Minibinder variants against ribosomal RNA large subunit methyltransferase H 2

The starting design was a 64-residue minibinder that laid two helices against a largely hydrophobic surface of ribosomal RNA large subunit methyltransferase H 2 from Caldanaerobacter subterraneus subsp. tengcongensis.

Target sequence: MKIQIIAVGTIKENYIKDGIKFYLDKLKKIYDIEIVEIKEEEDPGTPASREKVLETEGERILYKIDRESFVIALAIEGKEVSTEEFASLVKKAFGMGYKKVVFVIGGSLGIWGKVKERADVNISFSKMTFPHQLTRLLLLEQIYYALL

Starting binder sequence: QYYGDMTPSQKELHDAREHYRLTKGAVAVLRRKFPGALTYRLIREQLPFLKAELERLERKYPGQ

In silico complex, binder last:
């Protein structure tokens, strides 16, 4: 079973980098897990140009997703989940016989609609928008709790 | 004003304001929903530094 995190943007804060490394090192001892970073496009500001950014980032995300993957998108519009609910979802996905479970984290503008349509489940940790860097750290921590 | 139309100093100040605002909101949510999480402890400890950086930038670029 492979775990893949597809995330738009880079981690710039050292304390977040350290937290991500902490959980990733622990998870890698047991699981085949990787983070795939997608280039974040600059926000030009207008609604039309923001939609183009979402499309560009979304096409890059979809290109990285294998056909036979179970895809969990972290979208603000998704079902809000507790730690227990998230753990149950991950364990269920592993038990369904998928070869890969893919988590998707968007950039500062969110996730393109067609990526959310491809996802098998759309969830959120909170209806309040988090900085994407914090979402990545929290996701790794929640995966750690679910699997270890 | 659209972000793309901002000067470099306007972008720097805008980004610091948004970073502080979003992180402060995240701390409140994590305190309520995930209080035992390492993520909560890490960002809680950083919040004063983000506030200090915002205040520094506001002094550097007054009136922006």
């Amino acid at each position: 079973m492979k775990i893949q995190i597809i995330a738009v943007g880079t981690i710039k804060e050292n304390y977040i980098k350290d937290g991500i490394k902490f959980y990733l090192d622990k998870l890698k001892k047991i699981y085949d897990i990787e983070i795939v970073e997608i280039k974040e496009e600059e926000d030009p500001g207008t609604p039309a140009s923001r939609e183009k950014v979402l499309e560009t980032e979304g096409e890059r995300i979809l290109y990285k997703i294998d056909r036979e993957s179970f895809v969990i998108a972290l979208a603000i519009e998704g079902k809000e989940v507790s730690t227990e609910e998230f753990a149950s979802l991950v364990k269920k996905a592993f038990g369904m016989g998928y070869k890969k479970v893919v988590f998707v984290i968007g950039g500062s503008l969110g996730i393109w609609g067609k990526v959310k349509e491809r996802a098998d489940v759309n969830i959120s940790f909170s209806k309040m928008t988090f900085p994407h860097q914090l979402t990545r750290l929290l996701l790794l921590e929640q995966i750690y709790y679910a699997l270890l | 004003q659209y972000y793309g139309d901002m000067t470099p100093s306007q972008k720097e100040l805008h980004d610091a304001r948004e970073h502080y605002r979003l992180t402060k909101g995240a701390v409140a949510v994590l305190r309520r929903k995930f209080p035992g999480a390492l993520t909560y402890r890490l960002i809680r400890e950083q919040l004063p530094f983000l506030k200090a950086e915002l205040e520094r930038l506001e002094r550097k670029y007054p009136g922006q």

The binder's first helix covered the target loop from Met128 to Pro131, while its second lay against target Tyr15, Tyr23 and the helix carrying Leu134 to Glu141. Near its N-terminus, the binder met the target loop from Glu42 to Thr46. All structures and outcomes here were computed, and none was measured in an experiment. Each variant was made from the best design so far, called the template.

The first variant changed binder Tyr3 to Arg in the N-terminal loop, where the tyrosine grazed target Glu42, Asp43 and Gly45. In the model, the mutation appeared to leave the binder far worse at binding. No reliable pose emerged to explain why, but nearby acidic residues were evidently not enough to make arginine suitable.

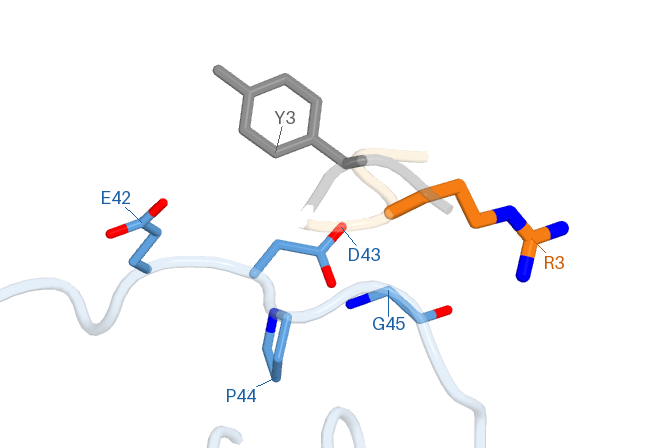
Tyr3 (gray) to Arg (orange), laid onto the template's pose, with target Glu42, Asp43, Pro44 and Gly45 in blue. The close-ups each come from a single predicted structure, whose polar contacts are dashed; the text follows the consensus of the predictions, so the two can differ.

Next, Lys11 to His was examined in the binder's first helix, where the lysine formed a salt bridge with target Glu42. Predicted binding was diminished. The variant could not be placed with confidence, though a shorter, mostly neutral histidine would probably be a poor partner for the glutamate.

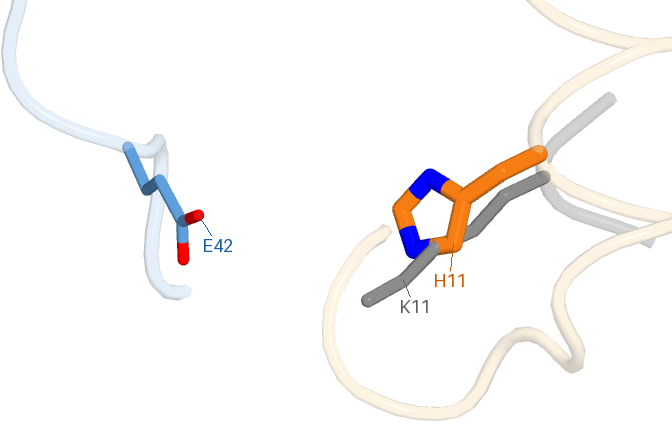
Lys11 to His, with target Glu42.

Binder Gln46, which rested against target Tyr15 from the second helix, was changed to Asn. As a result, computed affinity increased, and this variant became the template. Asn46 still met Tyr15, and binder Tyr3 now packed against target Glu42. The shorter amide may have let the binder settle a little differently.

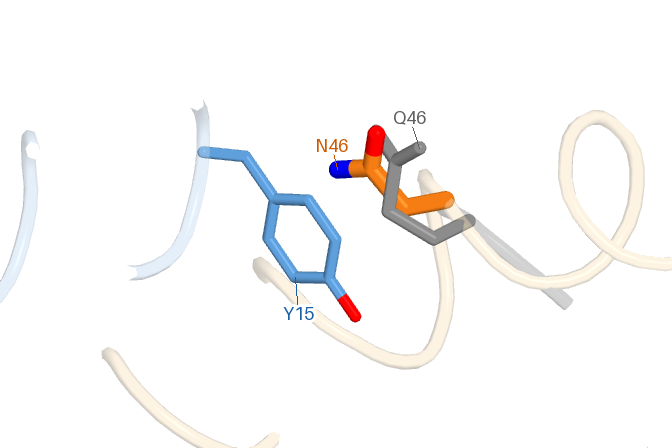
Gln46 to Asn, with target Tyr15.

Ile43 to Ala shortened a second-helix side chain that leaned on target Leu134. In this binder, the mutation sharply reduced predicted binding. No dependable pose was found, so a loss of hydrophobic support in this template is only a possible explanation.

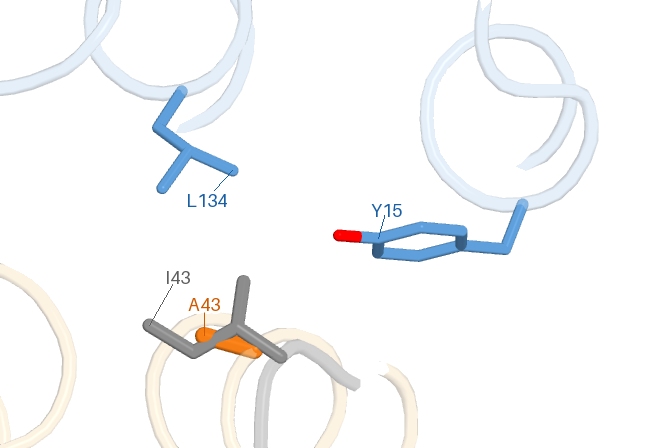
Ile43 to Ala, laid onto the template's pose, with target Tyr15 and Leu134.

Gly36 to Val and Thr39 to Arg were made together. The binder's loop glycine brushed target Tyr145, while Thr39, in the second helix, packed against target Leu137 and Leu138 and hydrogen-bonded to Glu141 through both backbone and side chain. The variant was predicted to be a much weaker binder than the template, and its placement was uncertain. Arginine may have been too large for the threonine's site, but the two effects could not be separated.

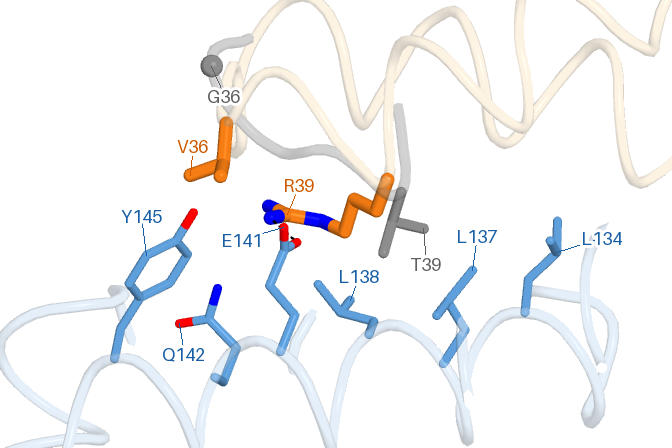
Thr39 to Arg and Gly36 to Val, with target Leu134, Leu137, Leu138, Glu141, Gln142 and Tyr145.

Lys11 to His was tried again, now on the template carrying Asn46, where the lysine still paired with target Glu42. With this mutation, the modelled association seemed to hold, and the template was kept. His11 made no lasting target contact, so the salt bridge was apparently more dispensable here than in the starting design.

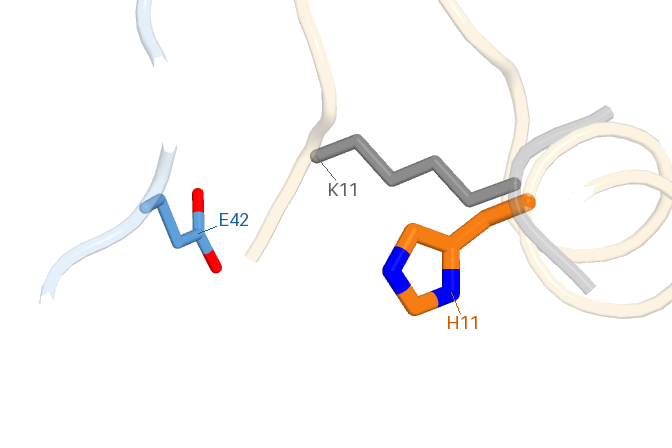
Lys11 to His, beside target Glu42.

Leu30 to Met and Phe34 to Leu came as a pair. Binder Leu30, in the first helix, touched target Phe130 and Leu138, and Phe34, in the following loop, touched target Phe125, Leu138 and Gln142. In the model, the pair appeared to leave the binder better at binding, and both were carried forward. Met30 kept Phe130, while Leu34 only skimmed target Thr83, Leu138 and Gln142. These sparser contacts did not explain the gain, and neither mutation was tested alone.

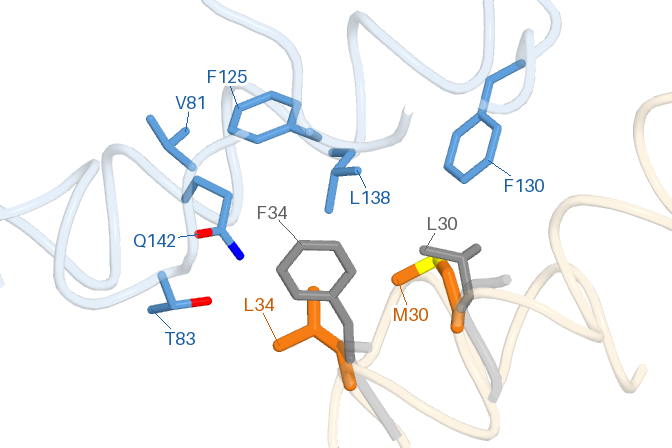
Phe34 to Leu and Leu30 to Met, with target Val81, Thr83, Phe125, Phe130, Leu138 and Gln142.

Tyr3 to Arg was then examined with Ala26 to Val. Binder Tyr3 lay against target Glu42, and Ala26, in the first helix, against target Phe130. Predicted binding was greatly diminished. Val26 reached target Met128, Phe130 and Leu134, but Arg3 had no stable contact, binder Tyr2 left target Thr46, and the Lys11 salt bridge was lost. Given its earlier result alone, the arginine was a plausible cause, although valine may have contributed.

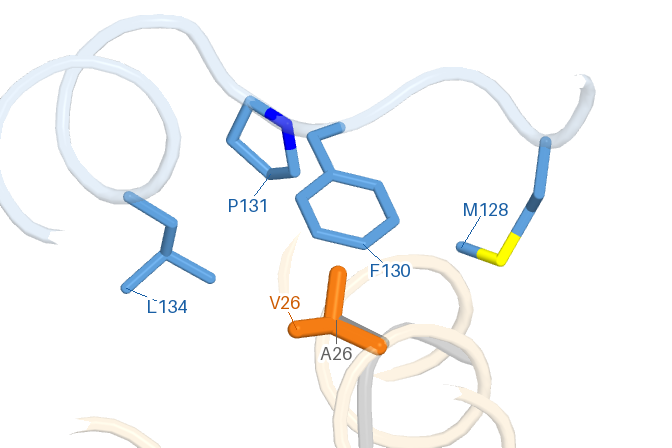
Ala26 to Val, with target Met128, Phe130, Pro131 and Leu134.

Ile43 to Ala was repeated on the template carrying Met30 and Leu34, with the isoleucine still against target Leu134. Computed affinity increased, and the variant became the template. Ala43 kept the Leu134 contact, and binder Leu34 now settled onto target Leu138. The same mutation had been very unfavorable before, so the changes at positions 30 and 34 probably altered how much bulk fitted at 43.

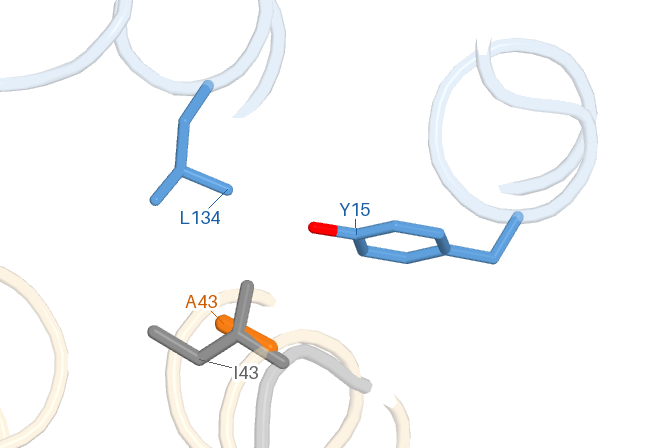
Ile43 to Ala, with target Tyr15 and Leu134.

Thr39 to Lys replaced the binder residue that now sat among target Leu134, Leu137 and Leu138 while hydrogen-bonding to Glu141. In this binder, the mutation severely reduced predicted binding and left no trustworthy pose. A long, charged side chain probably suited the leucines poorly, despite the neighboring glutamate.

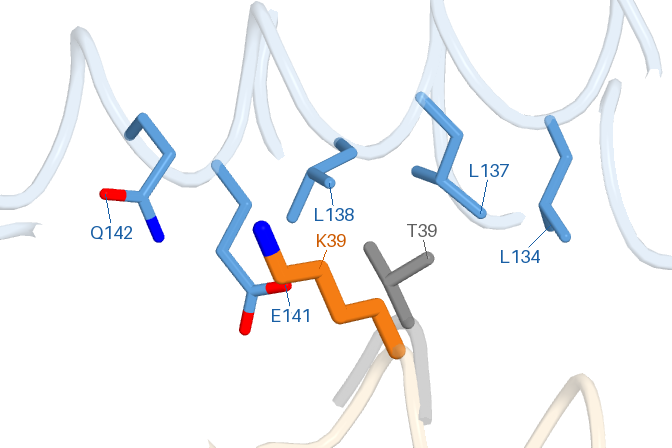
Thr39 to Lys, laid onto the template's pose, with target Leu134, Leu137, Leu138, Glu141 and Gln142.

Tyr40 to Phe removed a hydroxyl from a second-helix residue with no consistent target contact. The variant was about the same as the template in predicted binding and was not adopted. Phe40 also stayed clear of the target, which likely explains why the hydroxyl mattered little.

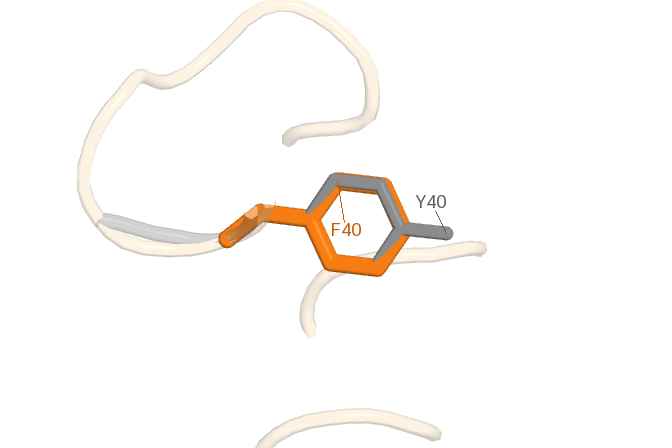
Tyr40 to Phe, with no target residue near enough to draw.

Binder Leu38, in the second helix, was changed to Gly. Its side chain had lain against target Phe22 and Tyr23, and its backbone had hydrogen-bonded to Glu141. With glycine, the modelled association seemed to deteriorate badly, and no pose was convincing. Glycine offers the aromatic rings no side chain and may also have loosened the helix.

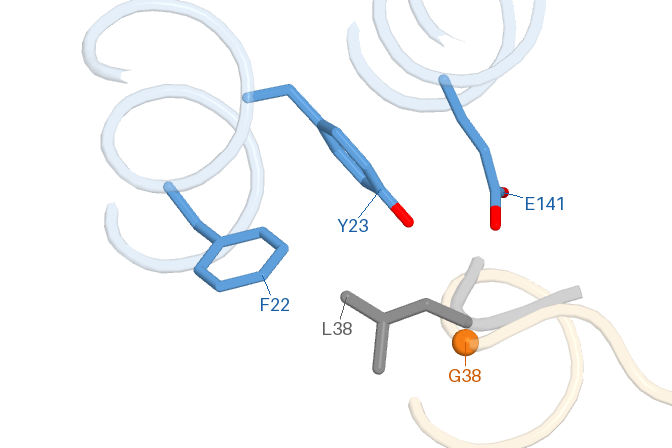
Leu38 to Gly, laid onto the template's pose, with target Phe22, Tyr23 and Glu141.

His19 to Asn and Ala26 to Ile both altered the first helix. The histidine packed against target Glu13 and hydrogen-bonded to it, and the alanine met target Phe130. In the model, the pair appeared to leave the binder far worse at binding, with no reliable placement. A lost polar contact, crowding at Phe130, or both could have been responsible.

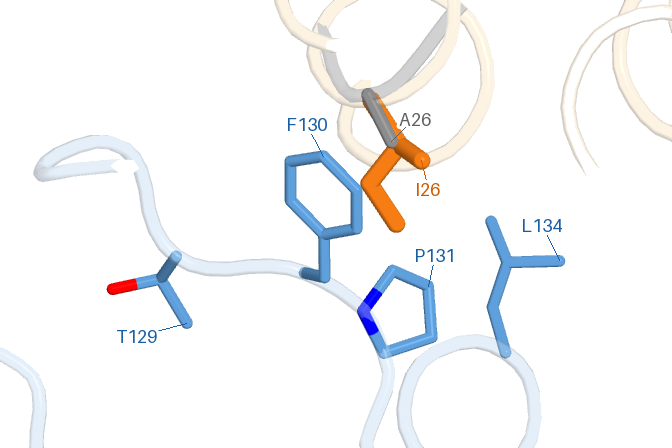
Ala26 to Ile, laid onto the template's pose, with target Thr129, Phe130, Pro131 and Leu134.

Thr39 to Ile was examined at the binder site between the target's leucines and Glu141. Predicted binding was greatly diminished. Ile39 touched Leu134, Leu137, Leu138 and Glu141, but the hydrogen bonds were gone, and binder Leu34 and Ala43 lost their packing on target Leu138 and Leu134, respectively. Isoleucine is branched like threonine but larger and without a hydroxyl, suggesting that hydrophobic contact alone was insufficient here.

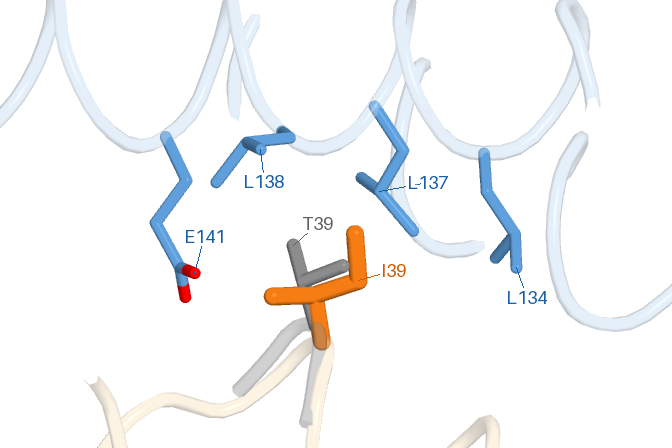
Thr39 to Ile, with target Leu134, Leu137, Leu138 and Glu141.

Gly4 to Ala was combined with Leu38 to Arg. Binder Gly4 shared a backbone hydrogen bond with target Pro44, and Leu38 engaged target Phe22, Tyr23 and Glu141. The variant was predicted to bind about as well as the template, which was retained. Ala4 packed against Pro44 in place of the hydrogen bond, and Arg38 kept the leucine's contacts. Arginine's aliphatic stem probably covered the rings as glycine could not, though the two mutations may have offset each other.

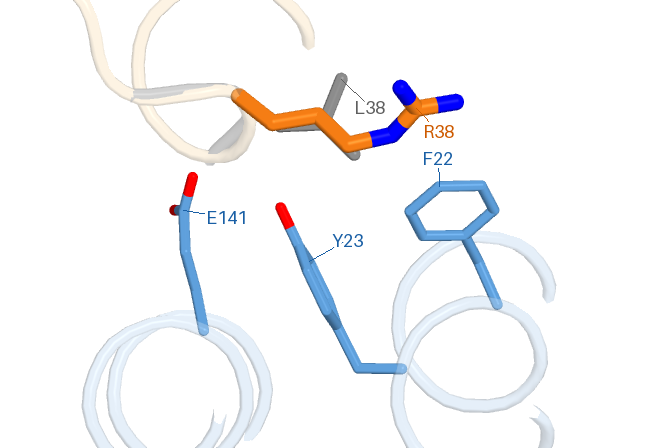
Leu38 to Arg, with target Phe22, Tyr23 and Glu141.

Lys11 to Glu reversed the charge of the binder residue paired with target Glu42. As a result, computed affinity decreased steeply. Glu11 found no stable partner, and the backbone bond from binder Gly4 to target Pro44 disappeared. Repulsion from this acidic loop would explain why glutamate fared worse than histidine.

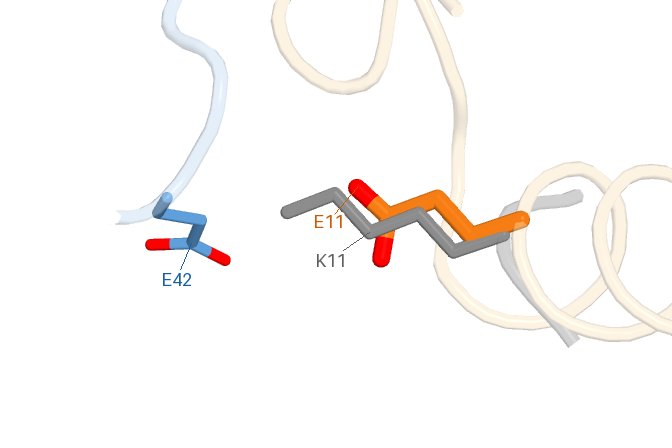
Lys11 to Glu, with target Glu42.

His19 to Lys replaced the binder ring that packed against and hydrogen-bonded to target Glu13. In this binder, the mutation strongly reduced predicted binding. The pose was unresolved, but histidine's shape and hydrogen-bond geometry may have mattered more than a complementary charge.

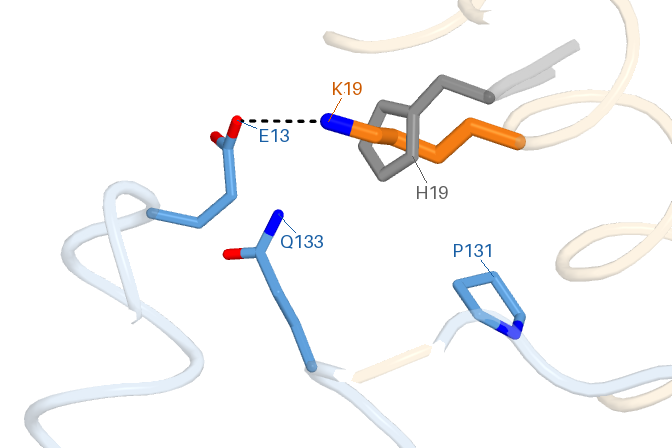
His19 to Lys, with target Glu13, Pro131 and Gln133.

The best design overall carried Leu30 to Met, Phe34 to Leu, Ile43 to Ala and Gln46 to Asn. It was predicted to bind far better than the start, with a confidently modelled interface.

Final binder sequence: QYYGDMTPSQKELHDAREHYRLTKGAVAVMRRKLPGALTYRLARENLPFLKAELERLERKYPGQ

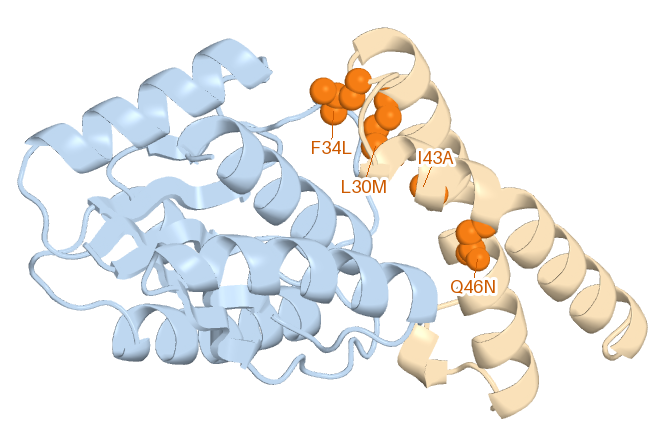
The final complex, with the target pale blue, the binder pale orange and the side chains that differ from the start as orange spheres.

Overall, the predictions favored nonpolar packing from binder Leu22, Ala26, Val29 and Met30 across the target loop around Phe130, together with a small, hydrogen-bonding Thr39 between the target's leucines and Glu141. They favored a side chain at binder position 38 long enough to cover target Phe22 and Tyr23, and Leu42 and Asn46 against target Tyr15. Alanine at 43 was preferred only once Met30 and Leu34 were present. At the polar edge, the best model paired binder His19, Lys11 and Lys33 with target Glu13, Glu42 and Glu80, respectively, and kept binder Tyr3 against the acidic loop. The predictions argued against Arg at 3, Glu at 11, Lys at 19, Gly at 38 and larger residues at 39. Larger residues at 26 also fared poorly, but were tested only alongside other mutations.